Fitting a nanobody to a hemerythrin-domain protein

A helical surface that mixes charged and nonpolar side chains poses a chemical problem: a binder must cover greasy patches without stripping water from charges it cannot then satisfy. The target here is the hemerythrin HHE cation binding domain-containing protein from Rhodanobacteraceae, and the binder is a 125-residue nanobody. All structures and binding outcomes are computed, and none has been tested by experiment.

Target sequence: MSETIFEALRESHATQRSLVRKLQRSEPGPHRVELFTALRIELAAHEAAEERYLYVPMLMDDRGLHSSRDALADHHKMDDLIEEMQTRNHAGRSWTANLAKLSEELHDHLREEEKIFFQLAGKILTAPQKTGLAKKYRKDFAAHEKRLRAE

Starting nanobody: QVQLQESGGGTVQPGGSLKLSCSAAPELFSRLFGMGWFRQAPGQEREFVAGIGWFLNTPYYADSVKGRFTISRDNAMNAVYLQMNSVKAEDTAVYYCAATRELVSTFRRSDFAYWGQGTQVTVSS

Predicted starting complex, target first:
């Protein structure tokens, strides 16, 4: 009962950072396809659950409105890059350039979120909200991940 | 609590066949990026035998078993199998099922966080 939404989100952030770094060091081939697939699924499940169980509550408070809109815009930007990168060979100059761009966007987004948005959310959300939202996030994340892995 | 459970071990004659099974707890299986088999002979380090990647089902084999062993995955049963054919005396070992939630290009022992209890395979004439 002690896990907060921030601890749950940081676990996914660590996974995302790890996958992106491995992906940047990978060579074209089956392993790269699997790394990119894992990142796509992690990001999609994370974004969906995070938007519902952190961003939505924050949008309901005037203090959280601006940061929540910026975070949503970041998610859309990364989604667009991911979509463009779903090519057959995961290789070439264009693909590699988009990967570098995605890595930069992801690291900047996670850093700003952890340093600024989480601090703000910590002031706005109550202790029961922080733990309750963690449970909802975990359930929603797992459902999304399971669905996406089956595709 | 039991996360991975091996079965199918036993005694087999040289040149014979044996099939090992490993079932994973459903909540673990749904989150994996890989499963595989390691083995350990007395006085030796655990060594990689075979592994299977999650999204493309790409099989990987140690050189010593290539062409003789086949790994497969059954998502309905939350399981992986190791079909051991043309077994040799050097295949005698405890076989461990292993699983990882990390996507790796090599199958080193340190890349796996989940381990079964092991099942003995003895090849004897």
């Amino acid at each position: 009962m002690s896990e907060t939404i921030f601890e749950a989100l940081r676990e996914s952030h660590a996974t995302q950072r790890s996958l992106v770094r491995k992906l940047q060091r990978s060579e074209p081939g089956p392993h790269r396809v699997e790394l990119f697939t894992a990142l796509r699924i992690e990001l999609a499940a994370h974004e969906a659950a995070e938007e519902r169980y952190l961003y939505v509550p924050m949008l309901m408070d005037d203090r959280g409105l601006h940061s929540s809109r910026d975070a949503l815009a970041d998610h859309h930007k990364m989604d667009d890059l991911i979509e463009e990168m779903q090519t057959r060979n995961h290789a070439g100059r264009s693909w590699t350039a988009n990967l570098a761009k995605l890595s930069e966007e992801l690291h900047d987004h996670l850093r700003e979120e952890e340093k600024i948005f989480f601090q703000l959310a910590g002031k706005i959300l109550t202790a029961p909200q922080k733990t309750g939202l963690a449970k909802k996030y975990r359930k929603d994340f797992a459902a999304h991940e399971k669905r996406l892995r089956a595709e | 609590q039991v996360q991975l459970q091996e079965s199918g071990g036993g005694t087999v004659q040289p040149g014979g066949s044996l099939k090992l099974s490993c079932s994973a707890a459903p909540e673990l299986f749904s989150r994996l990026f890989g499963m595989g088999w390691f083995r350990q002979a007395p006085g030796q380090e655990r060594e990689f035998v075979a592994g299977i990647g999650w999204f493309l089902n790409t099989p990987y084999y140690a050189d010593s078993v290539k062409g003789r062993f086949t790994i497969s995955r059954d998502n309905a049963m939350n399981a992986v199998y190791l079909q051991m054919n043309s077994v040799k005396a050097e295949d005698t070992a405890v076989y461990y099922c292993a699983a990882t939630r990390e996507l790796v290009s090599t199958f080193r022992r340190s890349d796996f966080a989940y381990w079964g209890q092991g099942t003995q395979v003895t090849v004897s004439s």

Numbering runs sequentially along each chain, not by an antibody scheme. Edits always belong to the binder, and CDR1, CDR2 and CDR3 are its binding loops. Each design is made from and compared with the current lead, initially the starting nanobody, which cannot be placed on the target with confidence.

1. Q: R31Y exchanges a positive CDR1 side chain, with no reliable contacts so far, for an aromatic one. Does the variant hold the target more tightly? A: Seemingly not; its predicted grip stays similar. Its placement is still uncertain, and the current lead stays.

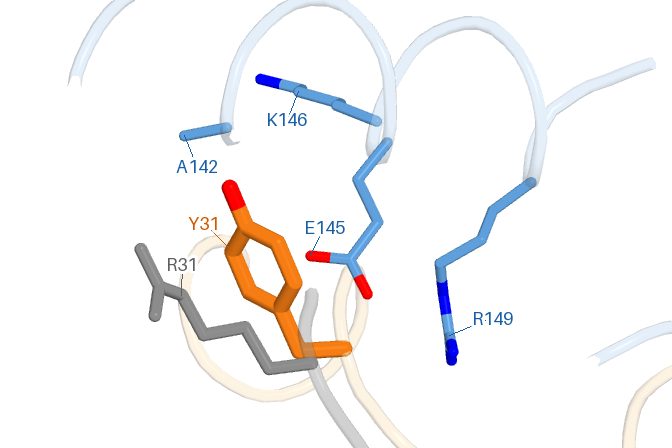
R31Y near target A142, E145, K146 and R149, with the old side chain gray, the new one orange and target residues blue. These views use one predicted model apiece and draw its polar contacts as dashes; some don't hold up in repeat predictions, and the text doesn't count them.

2. Q: L32E/F33L adds a negative charge and removes a ring in CDR1, where neither old residue has a known partner. Is it likely to strengthen binding? A: No, it is predicted to weaken it, and is dropped. There are no dependable contacts to explain why.

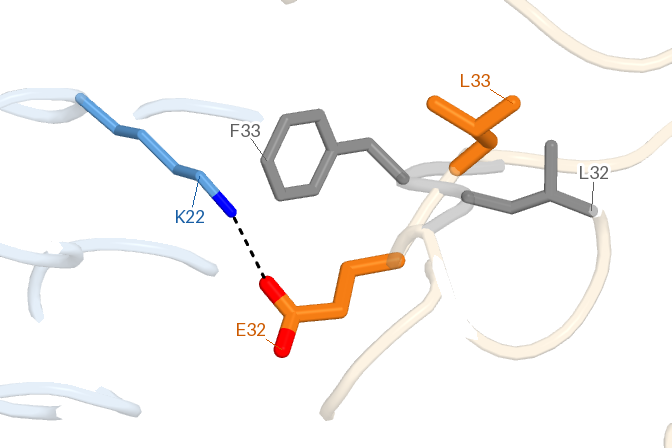
L32E/F33L near target K22, with the old binder laid onto the new pose.

3. Q: L32F/V104I enlarges nonpolar side chains in CDR1 and CDR3, neither with established contacts. What is the expected consequence? A: Reduced predicted binding, so the pair is discarded. The added bulk yields no convincing pose, and the cause remains unclear.

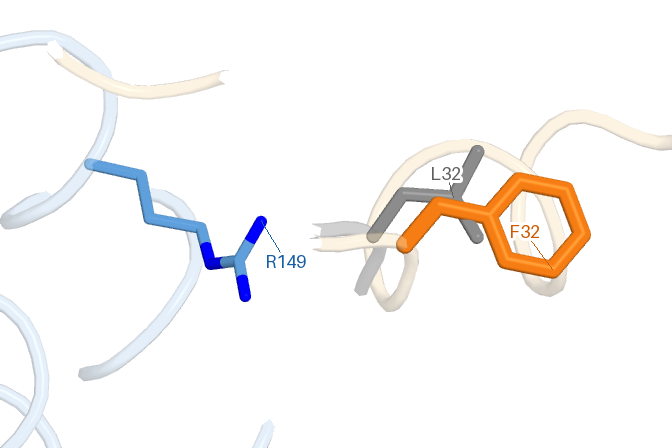
L32F beside target R149.

4. Q: F55W/L103D enlarges a CDR2 ring and makes a CDR3 leucine acidic, again at positions without known partners. Can it out-bind the current lead? A: No, it is predicted to fall short and is set aside. The pose stays unresolved, and neither edit can be singled out.

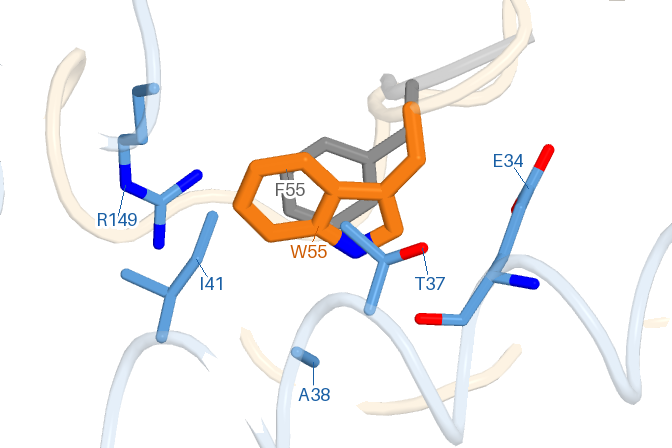
F55W with target E34, T37, A38, I41 and R149.

5. Q: N57G/S105D removes a CDR2 side chain and adds an acid to CDR3, where neither old residue has a defined contact. Does it hold on more tightly? A: Seemingly yes; predicted binding improves, and it becomes the current lead. A credible pose appears, with binder G57 grazing target E34 and binder D105 resting against target H31. Glycine may let the loop turn more easily, and aspartate may suit the polar histidine, but their contributions cannot be separated.

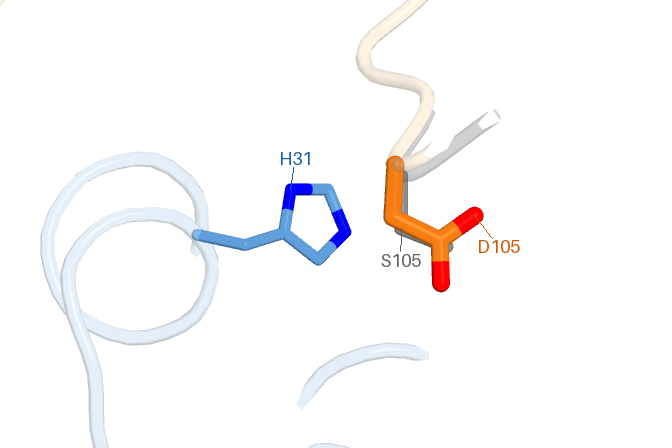
S105D beside target H31.

6. Q: F55I replaces a CDR2 ring with a smaller, branched side chain. Binder F55 lies against target E34, T37, A38, I41 and R149, and its backbone hydrogen-bonds to E34. Is the edit likely to strengthen binding? A: No, it is predicted to weaken it greatly, and is rejected. The pose becomes unreliable, suggesting that this version of the loop depends on the ring's broad coverage.

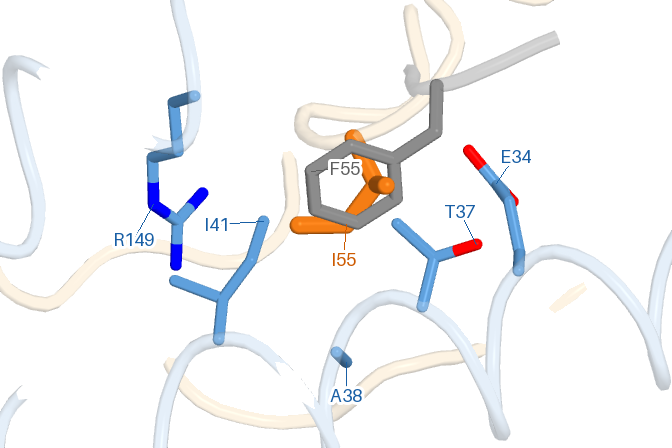
F55I with target E34, T37, A38, I41 and R149.

7. Q: L56F enlarges a CDR2 leucine that nestles against target P30, V33 and E34, with a backbone hydrogen bond to E34. What is the expected effect? A: Reduced binding in the prediction, so leucine stays. The variant has no trustworthy placement. A rigid ring may fit this patch poorly and displace the bonded backbone.

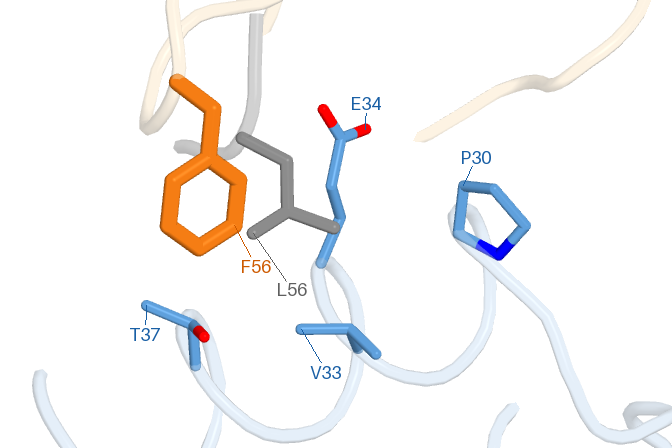
L56F with target P30, V33, E34 and T37.

8. Q: F55I/T58V pairs the isoleucine with a hydroxyl-to-methyl swap in CDR2. Binder F55 covers target E34, T37, A38, I41 and R149, while binder T58 touches target P30. Can the pair out-bind the current lead? A: No, it is predicted to fall far short and is dropped. No dependable pose remains. F55I alone does likewise, so this says little about valine.

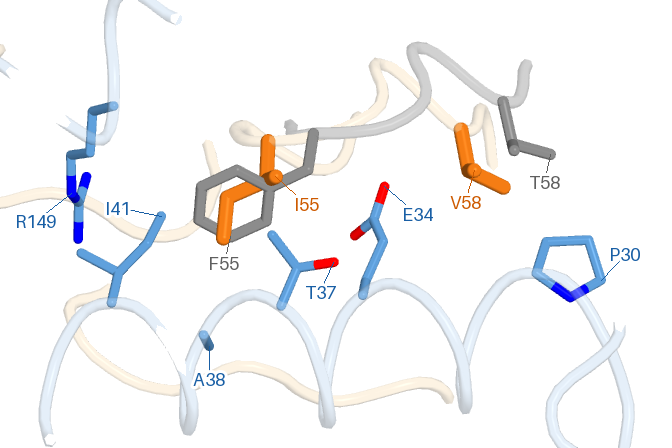
F55I/T58V with target P30, E34, T37, A38, I41 and R149.

9. Q: W54L shrinks a CDR2 tryptophan whose contact is a backbone hydrogen bond to target E34. Does the variant grip more tightly? A: Seemingly yes, by a large predicted margin, and it becomes the current lead. Leucine keeps the bond. Binder F33 moves from target A38 to T15 and L19, while binder R31 comes near the like-charged target R138. Removing the bulky ring may let the loops settle better, outweighing that possible repulsion.

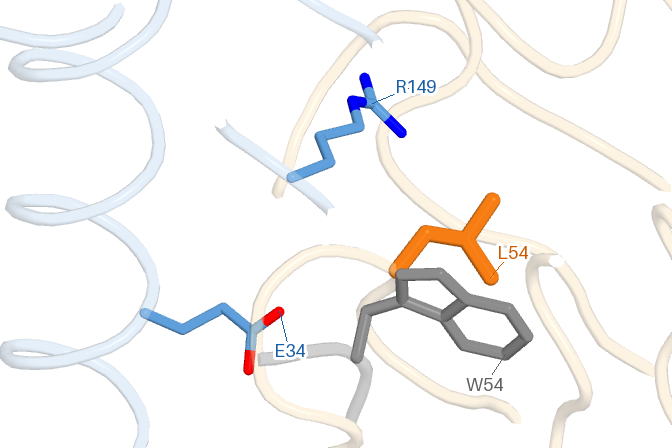
W54L with target E34 and R149.

10. Q: L32I/T58G/L103M alters all three loops. Binder L32 makes a backbone hydrogen bond to target R149, and binder T58 touches target P30 and hydrogen-bonds to E34. Binder L103 lies against target E34 and L35, its backbone bonded to K22. Is stronger binding likely? A: No, predicted binding weakens, and the current lead stays.

Binder I32 and G58 have no lasting contacts. Binder M103 touches target L19, E34, L35 and A38 but lacks the K22 bond, and binder L54 and F55 lose their backbone bonds to target E34. New packing, including binder R101 on target E11, apparently cannot repay the lost hydrogen bonds, though no single edit can be blamed.

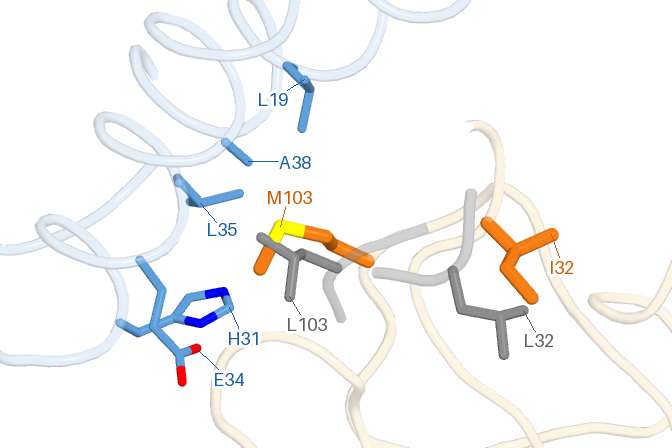
L103M and L32I, with target L19, H31, E34, L35 and A38.

11. Q: F55I returns, now beside L54 in CDR2. Binder F55 still covers target E34, T37, A38, I41 and R149 and bonds to E34 through its backbone. What is the expected consequence? A: Enhanced predicted binding, making this the current lead.

Binder I55 keeps the packing except on target I41, while binder positions 54, 55 and 58 lose backbone bonds to target E34. In CDR1, binder S30, R31 and F33 gain contact with target A142, E11 and A38, respectively. Only W54L distinguishes this from design 6, so the best shape at 55 appears to depend on its neighbor.

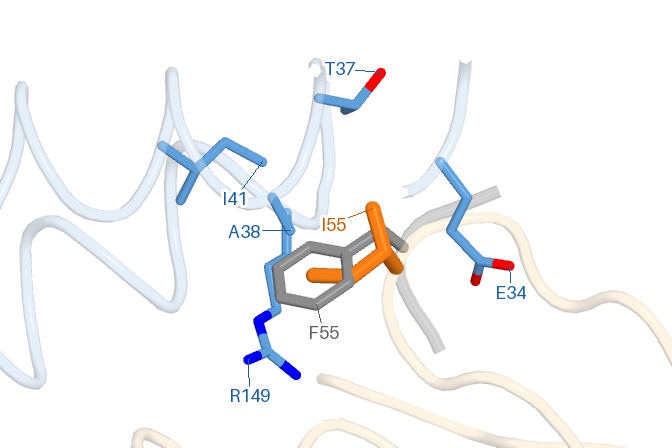
F55I with target E34, T37, A38, I41 and R149.

12. Q: L103E puts an acid in CDR3, where leucine touches target L19, E34 and L35 and bonds to K22 through its backbone. Can it out-bind the current lead? A: No, it is predicted to fall far short and is rejected. The binder can no longer be placed reliably. A charge is probably costly against two leucines, and target E34 could also repel it.

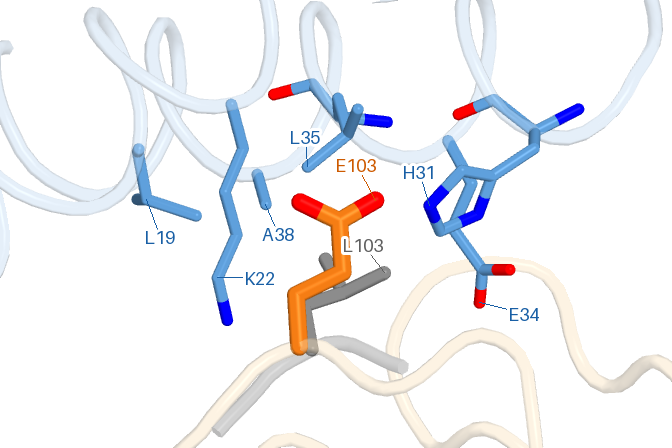
L103E laid onto the earlier design's pose, with target L19, K22, H31, E34, L35 and A38.

13. Q: F29G/F33Y/T58V removes one CDR1 ring, adds a hydroxyl to another and makes a CDR2 threonine nonpolar. Binder F29 grazes target R149, binder F33 lies on target T15, L19 and A38, and binder T58 brushes target E34. Does the variant hold on more tightly? A: Seemingly yes; predicted binding improves, and all three edits enter the current lead.

Binder G29 remains marginal, Y33 extends its contacts to target R149, and binder V58 sits against target P30 and E34. The binder's I55 and G57 backbones gain hydrogen bonds to target E34, and binder Y60 gains one to target H31. Better seating of CDR2 may outweigh lost contacts with target E11, A142 and K146, but the credit cannot be divided among the edits.

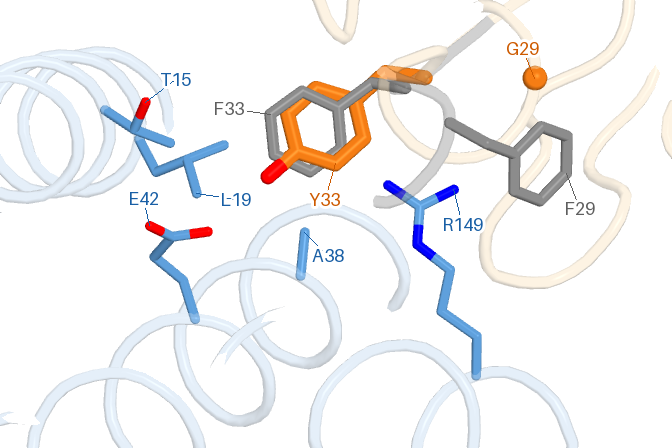
F33Y and F29G, with target T15, L19, A38, E42 and R149.

14. Q: S30I/G34S enlarges two CDR1 residues. Binder S30 only skims target E145 and R149, and binder G34 has no regular contact. Is stronger binding likely? A: Yes, binding is predicted to strengthen, and this becomes the current lead. Neither new residue touches the target consistently. However, binder R31 gains a salt bridge to target E42 and packing on F141, while binder Y33 leaves target R149. The pair may act indirectly by reshaping the loop.

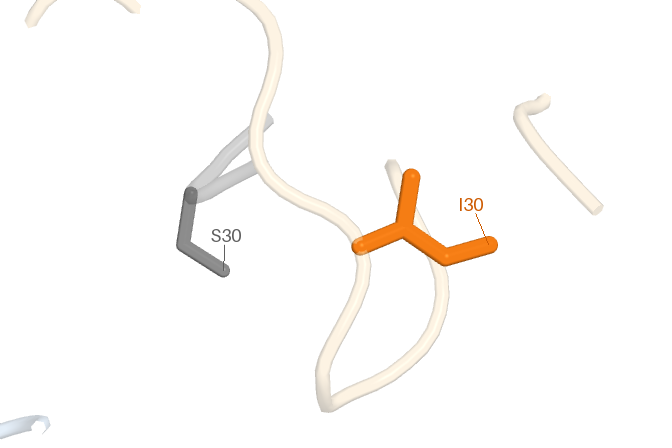
S30I, with the old binder laid onto the new pose and no target residue close enough to draw.

15. Q: R31Y/E102D removes a CDR1 charge and shortens a CDR3 acid. Binder R31 forms salt bridges with target E42 and E145 and lies on F141, while binder E102 pairs with target K22. What is the expected effect? A: Greatly reduced predicted binding, so both edits are dropped.

No reliable pose survives. Tyrosine cannot form salt bridges, and aspartate may not reach the lysine, so either could be responsible. R31Y makes little difference in design 1, but that binder has no established bridges to lose.

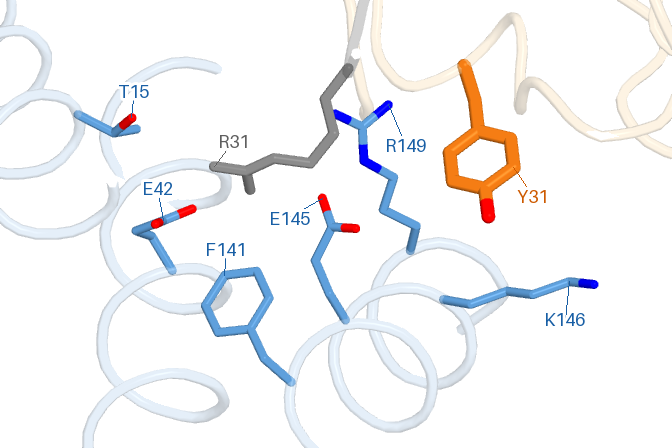
R31Y laid onto the earlier design's pose, with target T15, E42, F141, E145, K146 and R149.

16. Q: L103E is tried on the current lead, whose CDR3 leucine touches target E34 and L35 and keeps its backbone bond to K22. Can the variant out-bind it? A: No, it is predicted to fall far short and is discarded. The pose again becomes uncertain, suggesting that the intervening edits leave this spot just as unsuited to an acid.

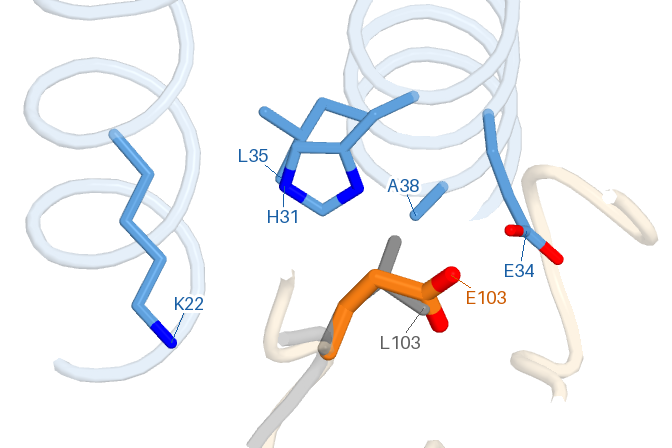
L103E laid onto the earlier design's pose, with target K22, H31, E34, L35 and A38.

17. Q: G29R/Y60F adds a long, positive side chain to CDR1 and removes a CDR2 hydroxyl. Binder G29 brushes target E11, and binder Y60 hydrogen-bonds to target H31. Does the variant hold on more tightly? A: Seemingly not; its predicted grip loosens greatly, and the current lead stays. Its placement is unreliable. Phenylalanine cannot make a hydroxyl's hydrogen bond, and arginine may disturb CDR1, but neither is tested alone.

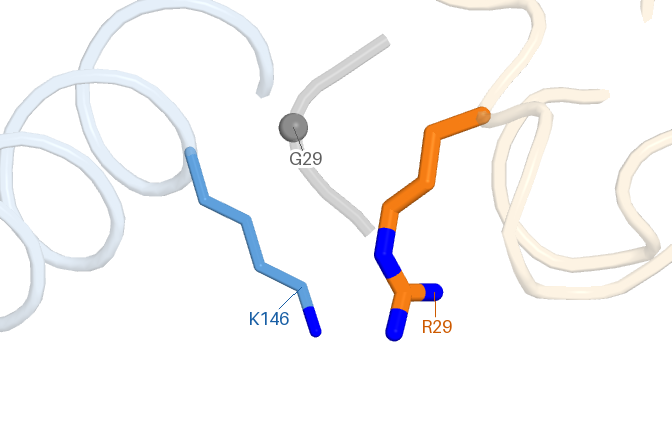
G29R laid onto the earlier design's pose, near target K146.

18. Q: L103R puts a positive charge in place of the CDR3 leucine that rests on target E34 and L35, its backbone bonded to K22. Is it likely to strengthen binding? A: No, it is predicted to weaken it greatly, and is rejected. No convincing pose remains, despite the possible attraction to target E34. Since both charges fare badly, the position probably needs nonpolar packing.

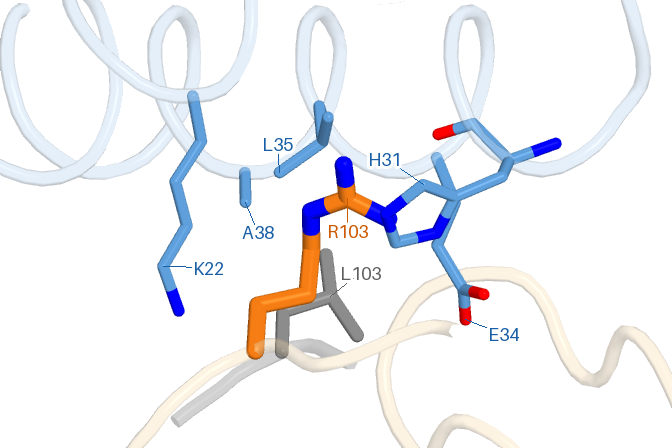
L103R laid onto the earlier design's pose, with target K22, H31, E34, L35 and A38.

The overall best is design 14, carrying F29G/S30I/F33Y/G34S/W54L/F55I/N57G/T58V/S105D. It has a confidently modelled interface and is predicted to bind far better than the start.

Final nanobody: QVQLQESGGGTVQPGGSLKLSCSAAPELGIRLYSMGWFRQAPGQEREFVAGIGLILGVPYYADSVKGRFTISRDNAMNAVYLQMNSVKAEDTAVYYCAATRELVDTFRRSDFAYWGQGTQVTVSS

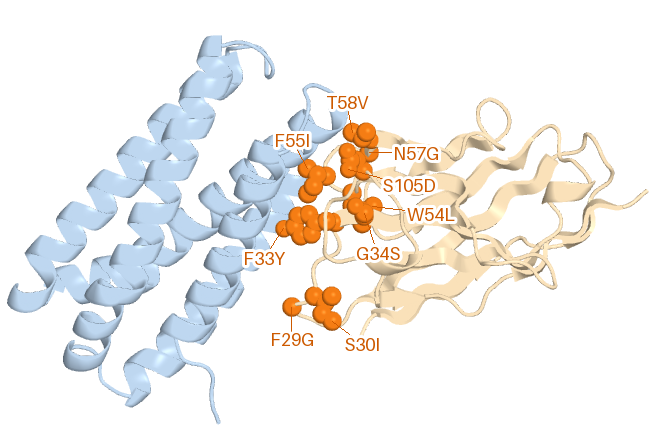
The whole final complex, with the target pale blue, the binder pale orange and side chains that differ from the start as orange spheres.

What does this target want from a binder? The predictions favor a CDR2 that surrounds target E34 with backbone hydrogen bonds from binder I55, L56 and G57. Medium-sized nonpolar side chains fill in around them: binder I55 on target T37, A38 and R149, binder L56 on target V33 and T37, and binder V58 on target P30. Leucine is preferred to tryptophan at binder 54, and isoleucine at 55 is favored only with that change.

In CDR3, the predictions favor binder L103 against target L35, with its backbone bonded to K22. The polar contacts to preserve are binder R31 with target E42 and E145, binder E102 with target K22, and binder Y60 and D105 with target H31, although none is isolated by a single edit in the final pose. Binder L32 adds a backbone bond to target R149, and binder Y33 covers target A38.

The predictions argue against either charge at binder 103, phenylalanine at 56, and combinations that disrupt the salt bridges or the Y60 hydrogen bond.